The antibody in this story covers a patch of helices and loops on an archaeal arsenate reductase (glutaredoxin). The patch offers exposed backbone, a few hydrophobic side chains and a scattering of charges.

The target: MKYYHNPRCSKSRQGLEFIPSNCKIILYLKEDVSADDYASILQRYDGNVLDLLRNQELPAKGVNFNSYRIDELAEFLTQNPIVLQRPILDDGESIIIGRPVENISTHLNI

The starting antibody variable domains: VH: QVQLKQSGPGLVQPSQSLSITCTVSGFSLTDYNVHWVRQSPGKGLEWLGVIWVGGATYYNTPFTSRLSINKDNSKSQVFFKMNSLQSNDTAIYYCARDNVVKVGLFQYWGQGTLVTVSA VL: DILLTQSPVILSVSPGERVSFSCRASQSIGKYLHWYQQRTNGSPRLLIKYAKYRASGIPSRFSGSGSGTDFTLSINSVESEDIADYYCQQSDTKPATFGAGTKLELK

Here is the predicted structure of the unmutated complex.
């Protein structure tokens, strides 16, 4: 189980309160997240992949993500991790975006 | 809940046109592409074409001269039209939804429309 | 166009047996290979995406593996509800293409 966390994000801090102690916390803005890890998140997410992107961030402005393949978007995220929406819970099977943060507690049955 | 609901079955005479309406719910046509796939005894599952979120289309090469896909985003409807049908066009026709970055991953399918072209 | 060759054409099994379905691509398609189940009179149902990831709501007895040209769908203990046709489909290169299918039936 992995939790993609930004300590400066209030929703990311709120969601952390639901996370079990054995969950690996990924500080994705400070740690190198591999293109393979991003690709796995993109491949597993069941909703609109664009939900995983913060398109208001400068690196995302004017980008036509509709033309991207998964591998291209994964590489883009390695270069521009601030564009990744947060928080993200990865329970090893499902990808849950904590917006609203209750998506996390509902998924964990808390 | 995501649904794709297709207009009912059709009996088409040779050389006539086929029209199918795919009405979607649980998602917006501004967010997802819609594809058309048919299934026939002779050729199995066969991809026909796509309408992109922006309204552009791409058709499989054998169908470029006779296939037209359009949509109305405000009515949540995709319109499939194929001209000049022959007996080997008898098939079940499906609309299917993918995802913008996950092009060609068909997560949700319509119920299918059986189209019979009379001999 | 990328040709997908499925084998065998028919699998006959007893409940509780392990089965495997083969799909081979005419050229490398990376991990852009998906598996569908189709029951009699039903629409295709997505089972496995990107070679190995189960779609939402798919039981854990289904699994997928492979990359490049050789792909396998497995059911580790067949149940009666698994009786269906199974198709592989690639999304690497337009046009999207499907295998001819493998029928799973009870002995």
């Amino acid at each position: 189980m992995k939790y993609y966390h930004n300590p400066r994000c209030s929703k990311s801090r709120q969601g952390l309160e639901f996370i079990p102690s054995n969950c690996k916390i990924i500080l994705y803005l400070k740690e190198d997240v591999s293109a393979d890890d991003y690709a796995s998140i993109l491949q597993r997410y069941d909703g609109n992949v664009l939900d995983l992107l913060r398109n208001q961030e400068l690196p995302a402005k004017g980008v036509n993500f509709n033309s991207y393949r998964i591998d291209e978007l994964a590489e883009f995220l390695t270069q521009n991790p601030i564009v990744l929406q947060r928080p993200i819970l990865d329970d090893g099977e499902s990808i849950i975006i904590g917006r609203p943060v209750e998506n996390i507690s509902t998924h964990l049955n808390i | 809940q995501v649904q794709l609901k297709q207009s009912g079955p059709g009996l088409v005479q040779p050389s006539q046109s086929l029209s199918i309406t795919c009405t979607v719910s649980g998602f917006s046509l501004t967010d997802y592409n819609v594809h058309w796939v048919r299934q026939s005894p002779g050729k199995g599952l066969e991809w026909l074409g796509v309408i992109w979120v922006g309204g552009a289309t791409y058709y499989n090469t054998p169908f470029t001269s006779r296939l037209s896909i359009n949509k109305d985003n405000s009515k949540s409807q995709v319109f499939f039209k194929m001209n000049s049908l022959q007996s080997n066009d008898t098939a079940i026709y499906y609309c299917a939804r993918d995802n913008v970055v996950k092009v060609g991953l068909f997560q949700y399918w319509g119920q299918g429309t059986l189209v019979t072209v009379s001999a | 166009d990328i040709l997908l060759t499925q084998s065998p054409v028919i699998l006959s099994v007893s409940p509780g047996e392990r089965v495997s379905f083969s799909c081979r691509a005419s050229q490398s398609i990376g991990k852009y290979l998906h598996w569908y189940q189709q029951r009699t009179n039903g629409s295709p149902r997505l089972l496995i995406k990107y070679a190995k990831y189960r779609a939402s709501g798919i039981p854990s007895r289904f699994s997928g593996s492979g990359s490049g040209t050789d792909f396998t769908l497995s059911i580790n203990s067949v149940e009666s509800e698994d009786i269906a046709d199974y198709y592989c489909q690639q999304s690497d290169t337009k046009p999207a293409t499907f295998g001819a299918g493998t029928k799973l039936e009870l002995k």

Numbering runs sequentially along each chain. Antibody residues are marked heavy or light, and unmarked ones belong to the target. Nothing here was tested at the bench: structures and changes in binding are all model predictions.

At the start, heavy CDR-H3 lies against the target's Q43 to V49 stretch and reaches N66, I70 and L73. The light chain meets Q43, R44, D46, R69, I70, D71 and E93. Each design is built on the best so far, the incumbent, and compared with it.

What does heavy D31->S / heavy N99->Q / heavy V100->G / light K31->T do? Heavy D31 grazes N48, heavy N99 hydrogen-bonds to the backbone of G47 and V49, heavy V100 rests against N66, and light K31 has no steady contact. The modelled interaction gets stronger, and this becomes the incumbent. Heavy Q99 reaches the Y45 backbone while keeping G47 and V49, and the backbone of heavy S31 bonds to N48. Heavy V101 gains L50 and N66 but leaves I70, and heavy K102 shifts toward S67. The longer glutamine and flexible glycine may let CDR-H3 reseat itself, though the credit cannot be divided.

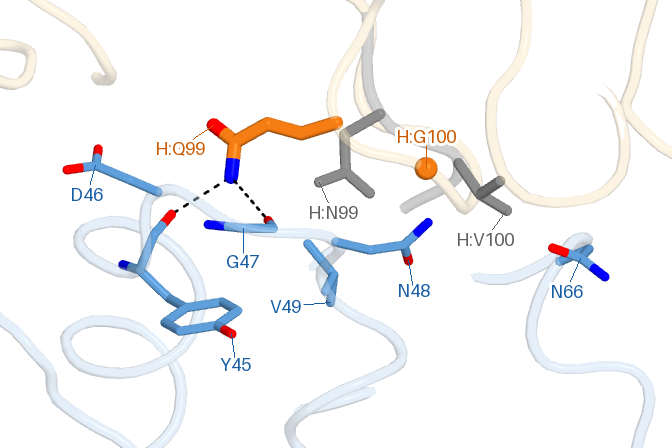
Heavy N99->Q / heavy V100->G beside target Y45 to V49 and N66, with old side chains gray, new ones orange and target residues blue. In every panel, a dashed line is a polar contact in that particular model; the description keeps to bonds found in a majority of the models.

How about heavy K102->Y / light Y32->N / light R54->L / light S56->N? Heavy K102 lies against S67 and Y68, light Y32 hydrogen-bonds to D71, light R54 forms a salt bridge with E93, and light S56 brushes D46. The design comes out behind in the prediction. Heavy Y102 keeps a backbone bond to Y68 and light N56 leans on D46, but the links to D71 and E93 vanish, a plausible source of the loss.

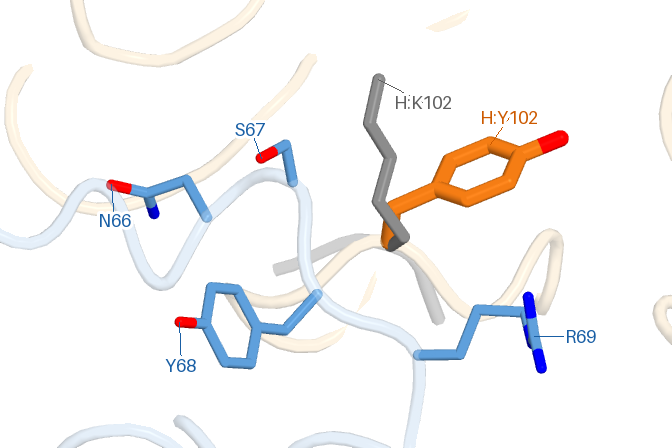
Heavy K102->Y with target N66, S67, Y68 and R69.

What follows from heavy G100->V / light R54->D? The glycine only skims N48, while the arginine pairs with E93. The pair is predicted to diminish binding sharply. Heavy V100 touches N48 and L50, but heavy Q99 loses its bonds to Y45 and V49, and the salt bridge goes. The valine may push the loop off the target's backbone, and aspartate is a poor partner for a glutamate.

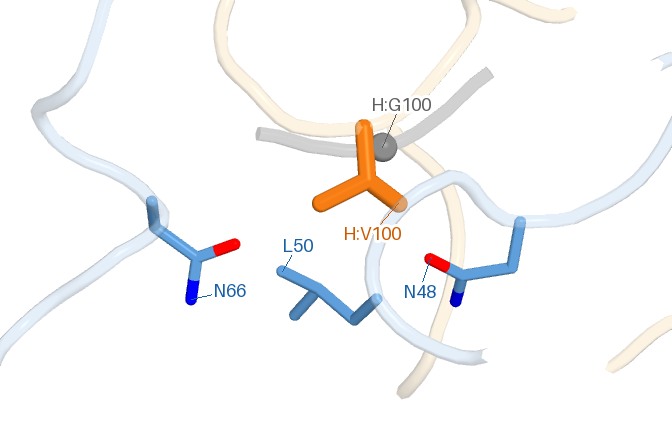
Heavy G100->V with target N48, L50 and N66.

Where does heavy G100->I / heavy V101->L / light K49->Y / light Y50->L lead? Beside the glycine, heavy V101 nestles among V49, L50, N66 and L73. Light K49, a framework residue, bridges to D46 and bonds to the Q43 and Y45 backbone, while light Y50 covers Q43 and I70. The modelled interaction gets much weaker, and the antibody cannot be placed reliably. Crowding in CDR-H3 and loss of the lysine's charge are both possible causes.

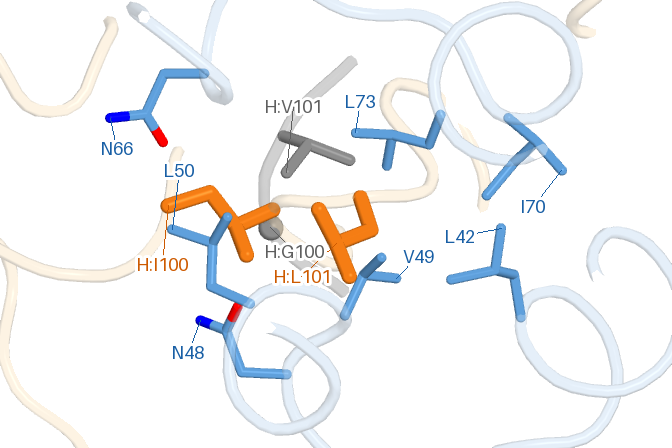
Heavy V101->L / heavy G100->I, laid onto the earlier design's pose, near target N48, V49, L50, N66 and L73.

What about heavy G104->S / light P95->T, in CDR-H3 and CDR-L3? Neither old residue is in steady contact with the target. The design comes out ahead in the prediction and takes over as incumbent. The new residues also stay clear of the target, but the backbones of heavy G100 and heavy K102 now bond to N66, and light Y32 bonds to the I70 backbone. Heavy V101 gives up N66 and L73. The benefit is presumably indirect, through loop shape.

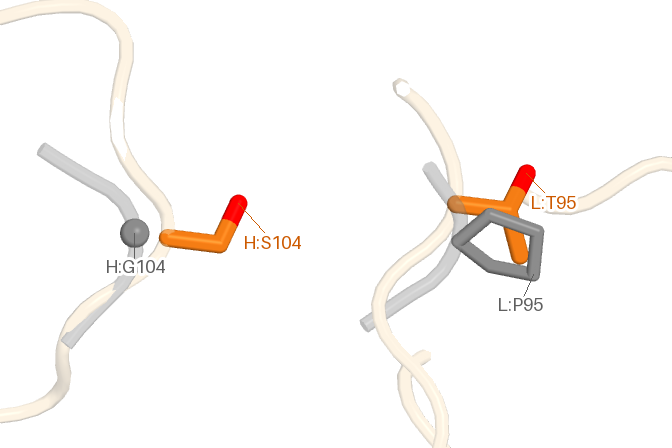
Heavy G104->S / light P95->T, with no target residue near enough to draw.

How does heavy Y32->F / heavy Q99->N / heavy K102->P / light D92->Y fare? Heavy Y32 bonds to the N48 backbone, heavy Q99 to the backbone of Y45 to G47 and V49, and heavy K102 to that of N66 and Y68. Light D92 forms a salt bridge with R69. Predicted binding falls steeply, with no trustworthy arrangement of the complex. Losing a hydroxyl, some reach, a backbone NH and a charge together probably strips away too much polar contact.

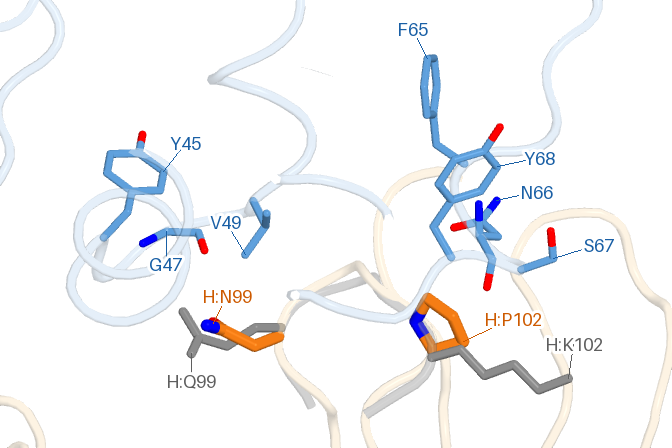
Heavy Q99->N / heavy K102->P near target Y45, G47, V49 and N66 to Y68.

What happens with light Y32->I / light S91->P? The tyrosine lies against R69 and hydrogen-bonds to I70 and D71, while the serine just brushes R69. The modelled interaction gets weaker. Neither replacement holds the target, and light Y50 slips off I70. Isoleucine lacks tyrosine's reach and hydroxyl, and proline may also distort CDR-L3, where light D92 loses its backbone bond to R69.

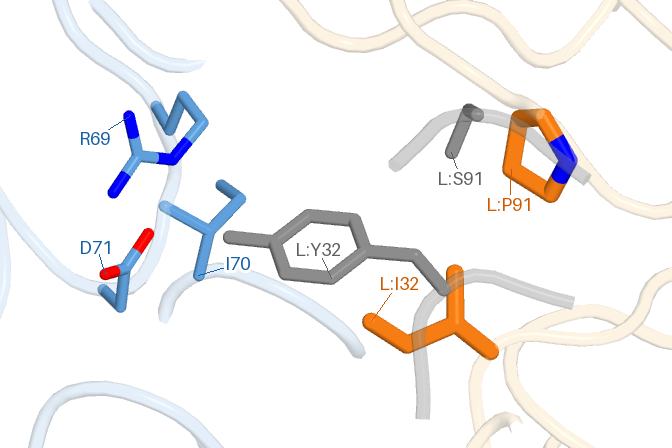
Light Y32->I / light S91->P with target R69, I70 and D71.

And heavy Y32->T / light S91->E? This tyrosine rests on N48 and bonds to its backbone, and the serine is at the edge of R69. The substitutions are predicted to diminish binding. Heavy T32 hardly reaches N48, probably because it is too short. Light E91 makes no salt bridge with R69, and light D92 loses its own, so extra negative charge brings no evident reward here.

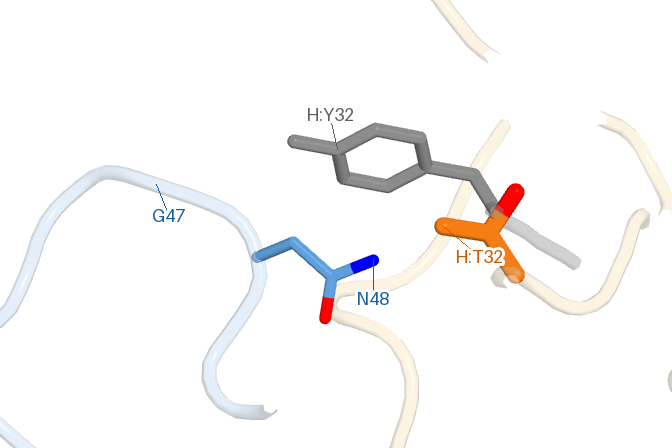
Heavy Y32->T with target G47 and N48.

What comes of heavy W52->G / heavy L105->P? These residues, in CDR-H2 and CDR-H3, make no lasting contact with the target. The modelled interaction gets much stronger, giving a new incumbent. The replacements do not touch the target either, but heavy N33 now hydrogen-bonds to N66, and heavy V101 and heavy K102 close against it. Removing the tryptophan may make room, or the proline may steady CDR-H3; neither is tested alone.

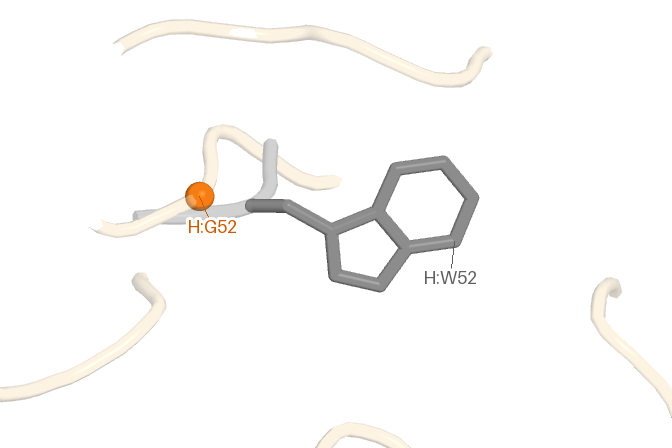
Heavy W52->G, with no target residue close enough to show.

What is the effect of heavy G100->S / light Y50->F / light Y53->N / light D92->N? The glycine's backbone bonds to N66, light Y50 covers Q43 and I70, light Y53 covers Q43 and R44, and light D92 pairs with R69. This one falls behind in the prediction. Heavy S100 adds a bond to N48 and light F50 keeps its contacts, but light N53 lets go of Q43 and the R69 salt bridge becomes a neutral hydrogen bond. Heavy N33, heavy V101 and heavy K102 also lose their newly gained N66 contacts, hinting that even serine disturbs the loop.

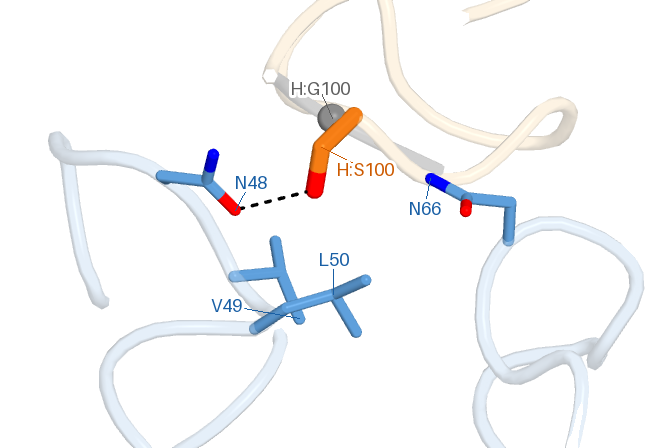
Heavy G100->S with target N48, V49, L50 and N66.

How does heavy G100->L / heavy F106->L turn out? The glycine holds N66 through its backbone, and the phenylalanine sits away from the target. The design lands far behind in the prediction. Heavy L100 touches N48, L50 and N66, yet its backbone bond is gone, as are the same neighbouring contacts with N66. Leucine probably acts as a wedge, though heavy L106 could also alter the loop's support.

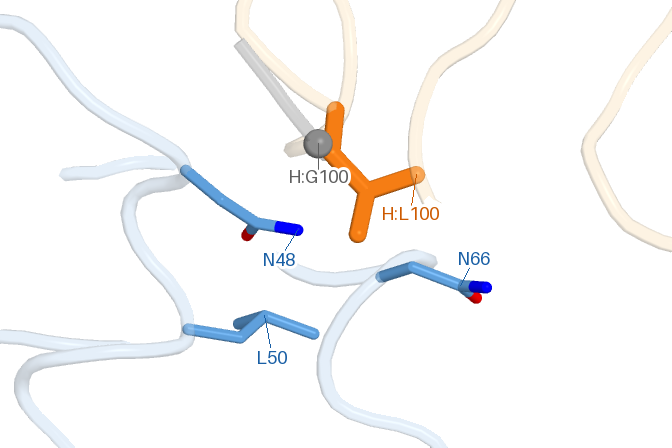
Heavy G100->L with target N48, L50 and N66.

What does light Y32->S / light Y50->F bring? Light Y32 lies across R69 and I70, bonding to the I70 backbone and to D71, and light Y50 meets Q43 and I70. Modelled binding weakens. Phenylalanine preserves the contacts of light Y50, whereas serine makes none, so the missing light Y32 is the likelier cause.

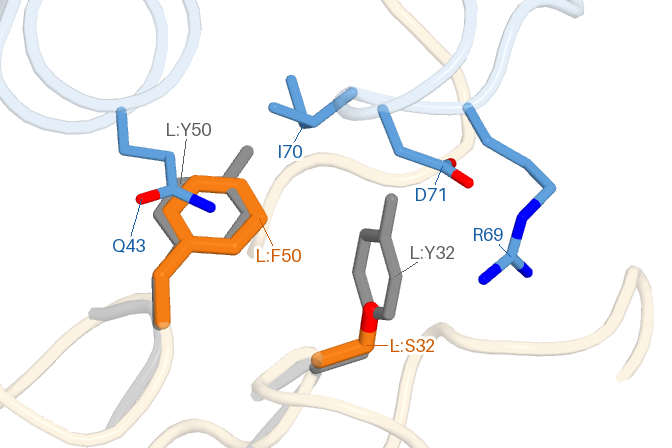
Light Y50->F / light Y32->S with target Q43, R69, I70 and D71.

What about light I29->V / light T31->S in CDR-L1? The isoleucine has no steady contact, and the threonine grazes Q43. Predicted binding is essentially unchanged, and the incumbent stays. Light S31 still grazes Q43, and these conservative trims seem too peripheral to matter.

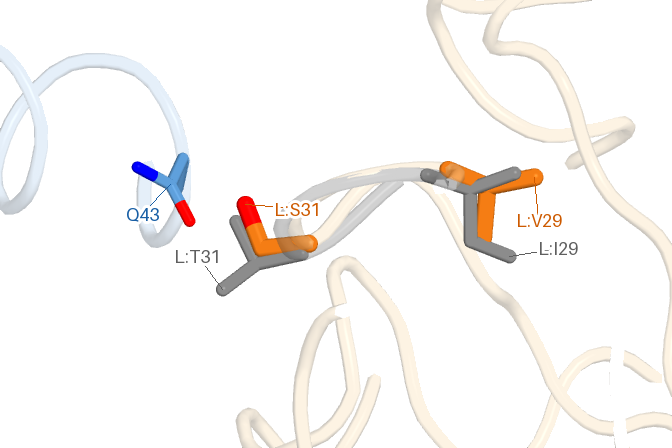
Light T31->S / light I29->V with target Q43.

Where does light Y32->K / light Y50->W / light Y53->G / light S56->Q leave things? The tyrosines together cover Q43, R44 and R69 to D71, and the serine touches D46. The set is predicted to diminish binding greatly. Light K32 gains a salt bridge with D71 but puts positive charge beside R69. Light W50 and light Q56 keep their partners, light G53 touches nothing, and heavy Q99 loses bonds to D46 and G47. Repulsion and lost aromatic contact may outweigh the new bridge.

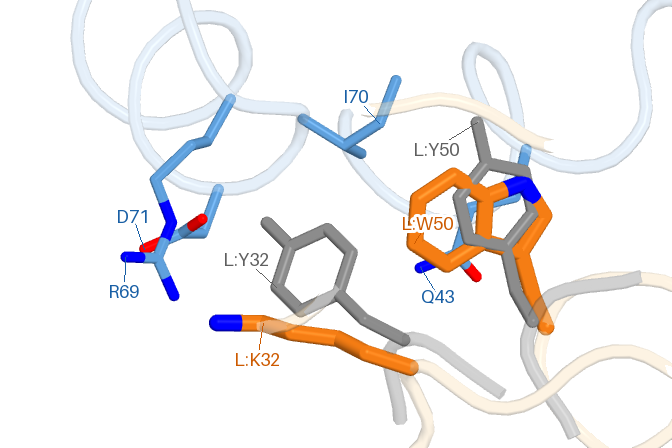
Light Y32->K / light Y50->W with target Q43, R69, I70 and D71.

How does light Y32->W / light Y50->R compare? The old rings flank I70, with light Y32 also bonding to D71 and light Y50 touching Q43. The modelled interaction is far weaker. Tryptophan covers R69 to D71 without the hydrogen bonds, arginine abandons I70, and heavy Q99 loses bonds to Y45 and D46. Size alone appears to be no substitute for tyrosine's ring and hydroxyl.

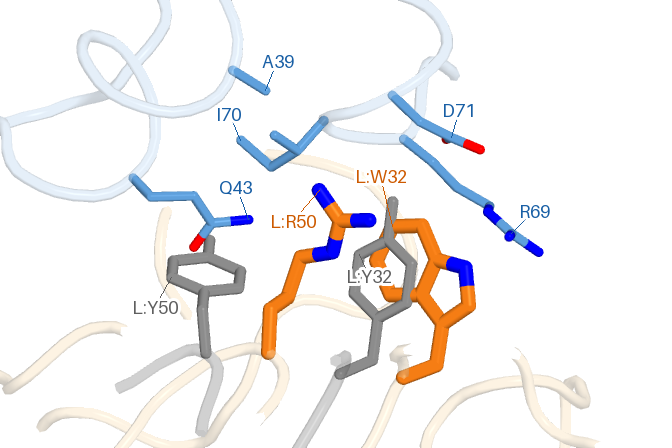
Light Y32->W / light Y50->R with target Q43, R69, I70 and D71.

What happens with heavy S31->D / heavy Q99->N / heavy V103->G / heavy Q107->S? Heavy S31 bonds to N48, heavy Q99 to the backbone of Y45 to G47 and V49, and heavy Q107 to the D46 backbone. Heavy V103 leans on R69 and I70. The design comes out behind in the prediction. Heavy D31 keeps its backbone bond, but heavy N99 retains only V49, and heavy G103 and heavy S107 lose touch. The shorter side chains probably cannot span the gap.

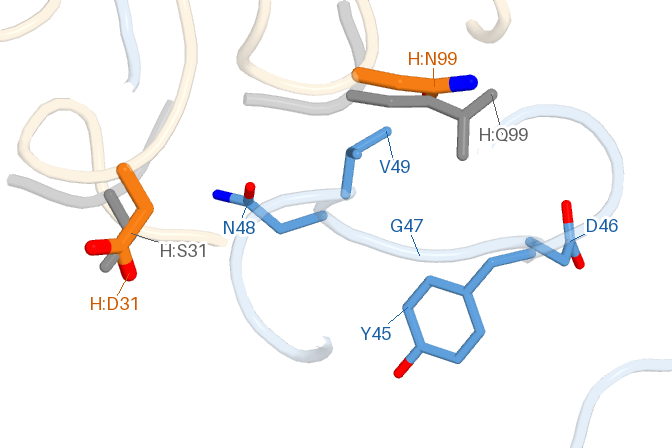
Heavy Q99->N / heavy S31->D with target Y45 to V49.

And light Y50->K / light Y53->H? These CDR-L2 tyrosines share Q43, with one extending to I70 and the other to R44. Predicted binding drops sharply, and the model settles on no dependable complex. Lysine probably suits the hydrophobic I70 poorly, and histidine offers a smaller ring, but there are no reliable contacts to check this against.

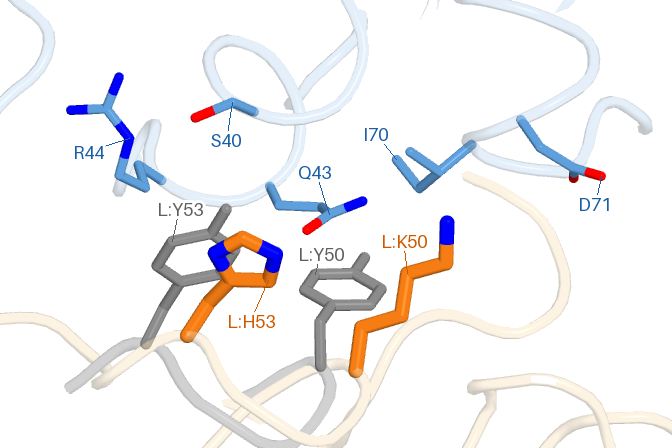
Light Y53->H / light Y50->K near target S40, Q43, R44, I70 and D71.

The best design overall carries heavy D31->S / heavy W52->G / heavy N99->Q / heavy V100->G / heavy G104->S / heavy L105->P / light K31->T / light P95->T. It comes out far ahead of the start in the prediction, with a confidently modelled interface.

Its sequence: VH: QVQLKQSGPGLVQPSQSLSITCTVSGFSLTSYNVHWVRQSPGKGLEWLGVIGVGGATYYNTPFTSRLSINKDNSKSQVFFKMNSLQSNDTAIYYCARDQGVKVSPFQYWGQGTLVTVSA VL: DILLTQSPVILSVSPGERVSFSCRASQSIGTYLHWYQQRTNGSPRLLIKYAKYRASGIPSRFSGSGSGTDFTLSINSVESEDIADYYCQQSDTKTATFGAGTKLELK

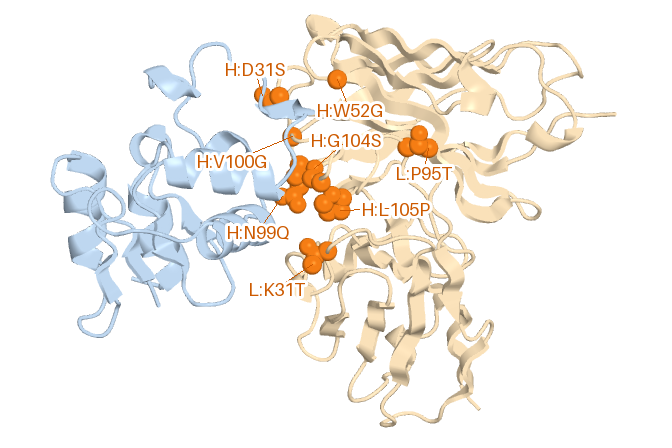
The final complex, with the target pale blue, the antibody pale orange and side chains that differ from the start as orange spheres.

So what does this target want? Substitutions came in groups, so single positions are read by inference. The predictions favor long polar side chains against the Y45 to V49 backbone, supplied by heavy Q99 and heavy Q107, with heavy Y32 on N48. They favor glycine at heavy 100 in a CDR-H3 that hugs N66, helped by heavy N33 and heavy K102. Compact valines suit heavy 101, against V49 and L50, and heavy 103, against R69 and I70. Off the interface, heavy G52 with heavy P105, and heavy S104 with light T95, appear to support that fit.

On the light chain, the predictions favor tyrosine at 32 for R69 to D71, and aromatic rings at 50 and 53 over Q43, R44 and I70. Charges are best kept paired: light K49 with D46, light R54 with E93, and light D92 with R69. They argue against bulk at heavy 100, shortening the glutamines, replacing light Y32, and putting positive charge at light 32 or light 50.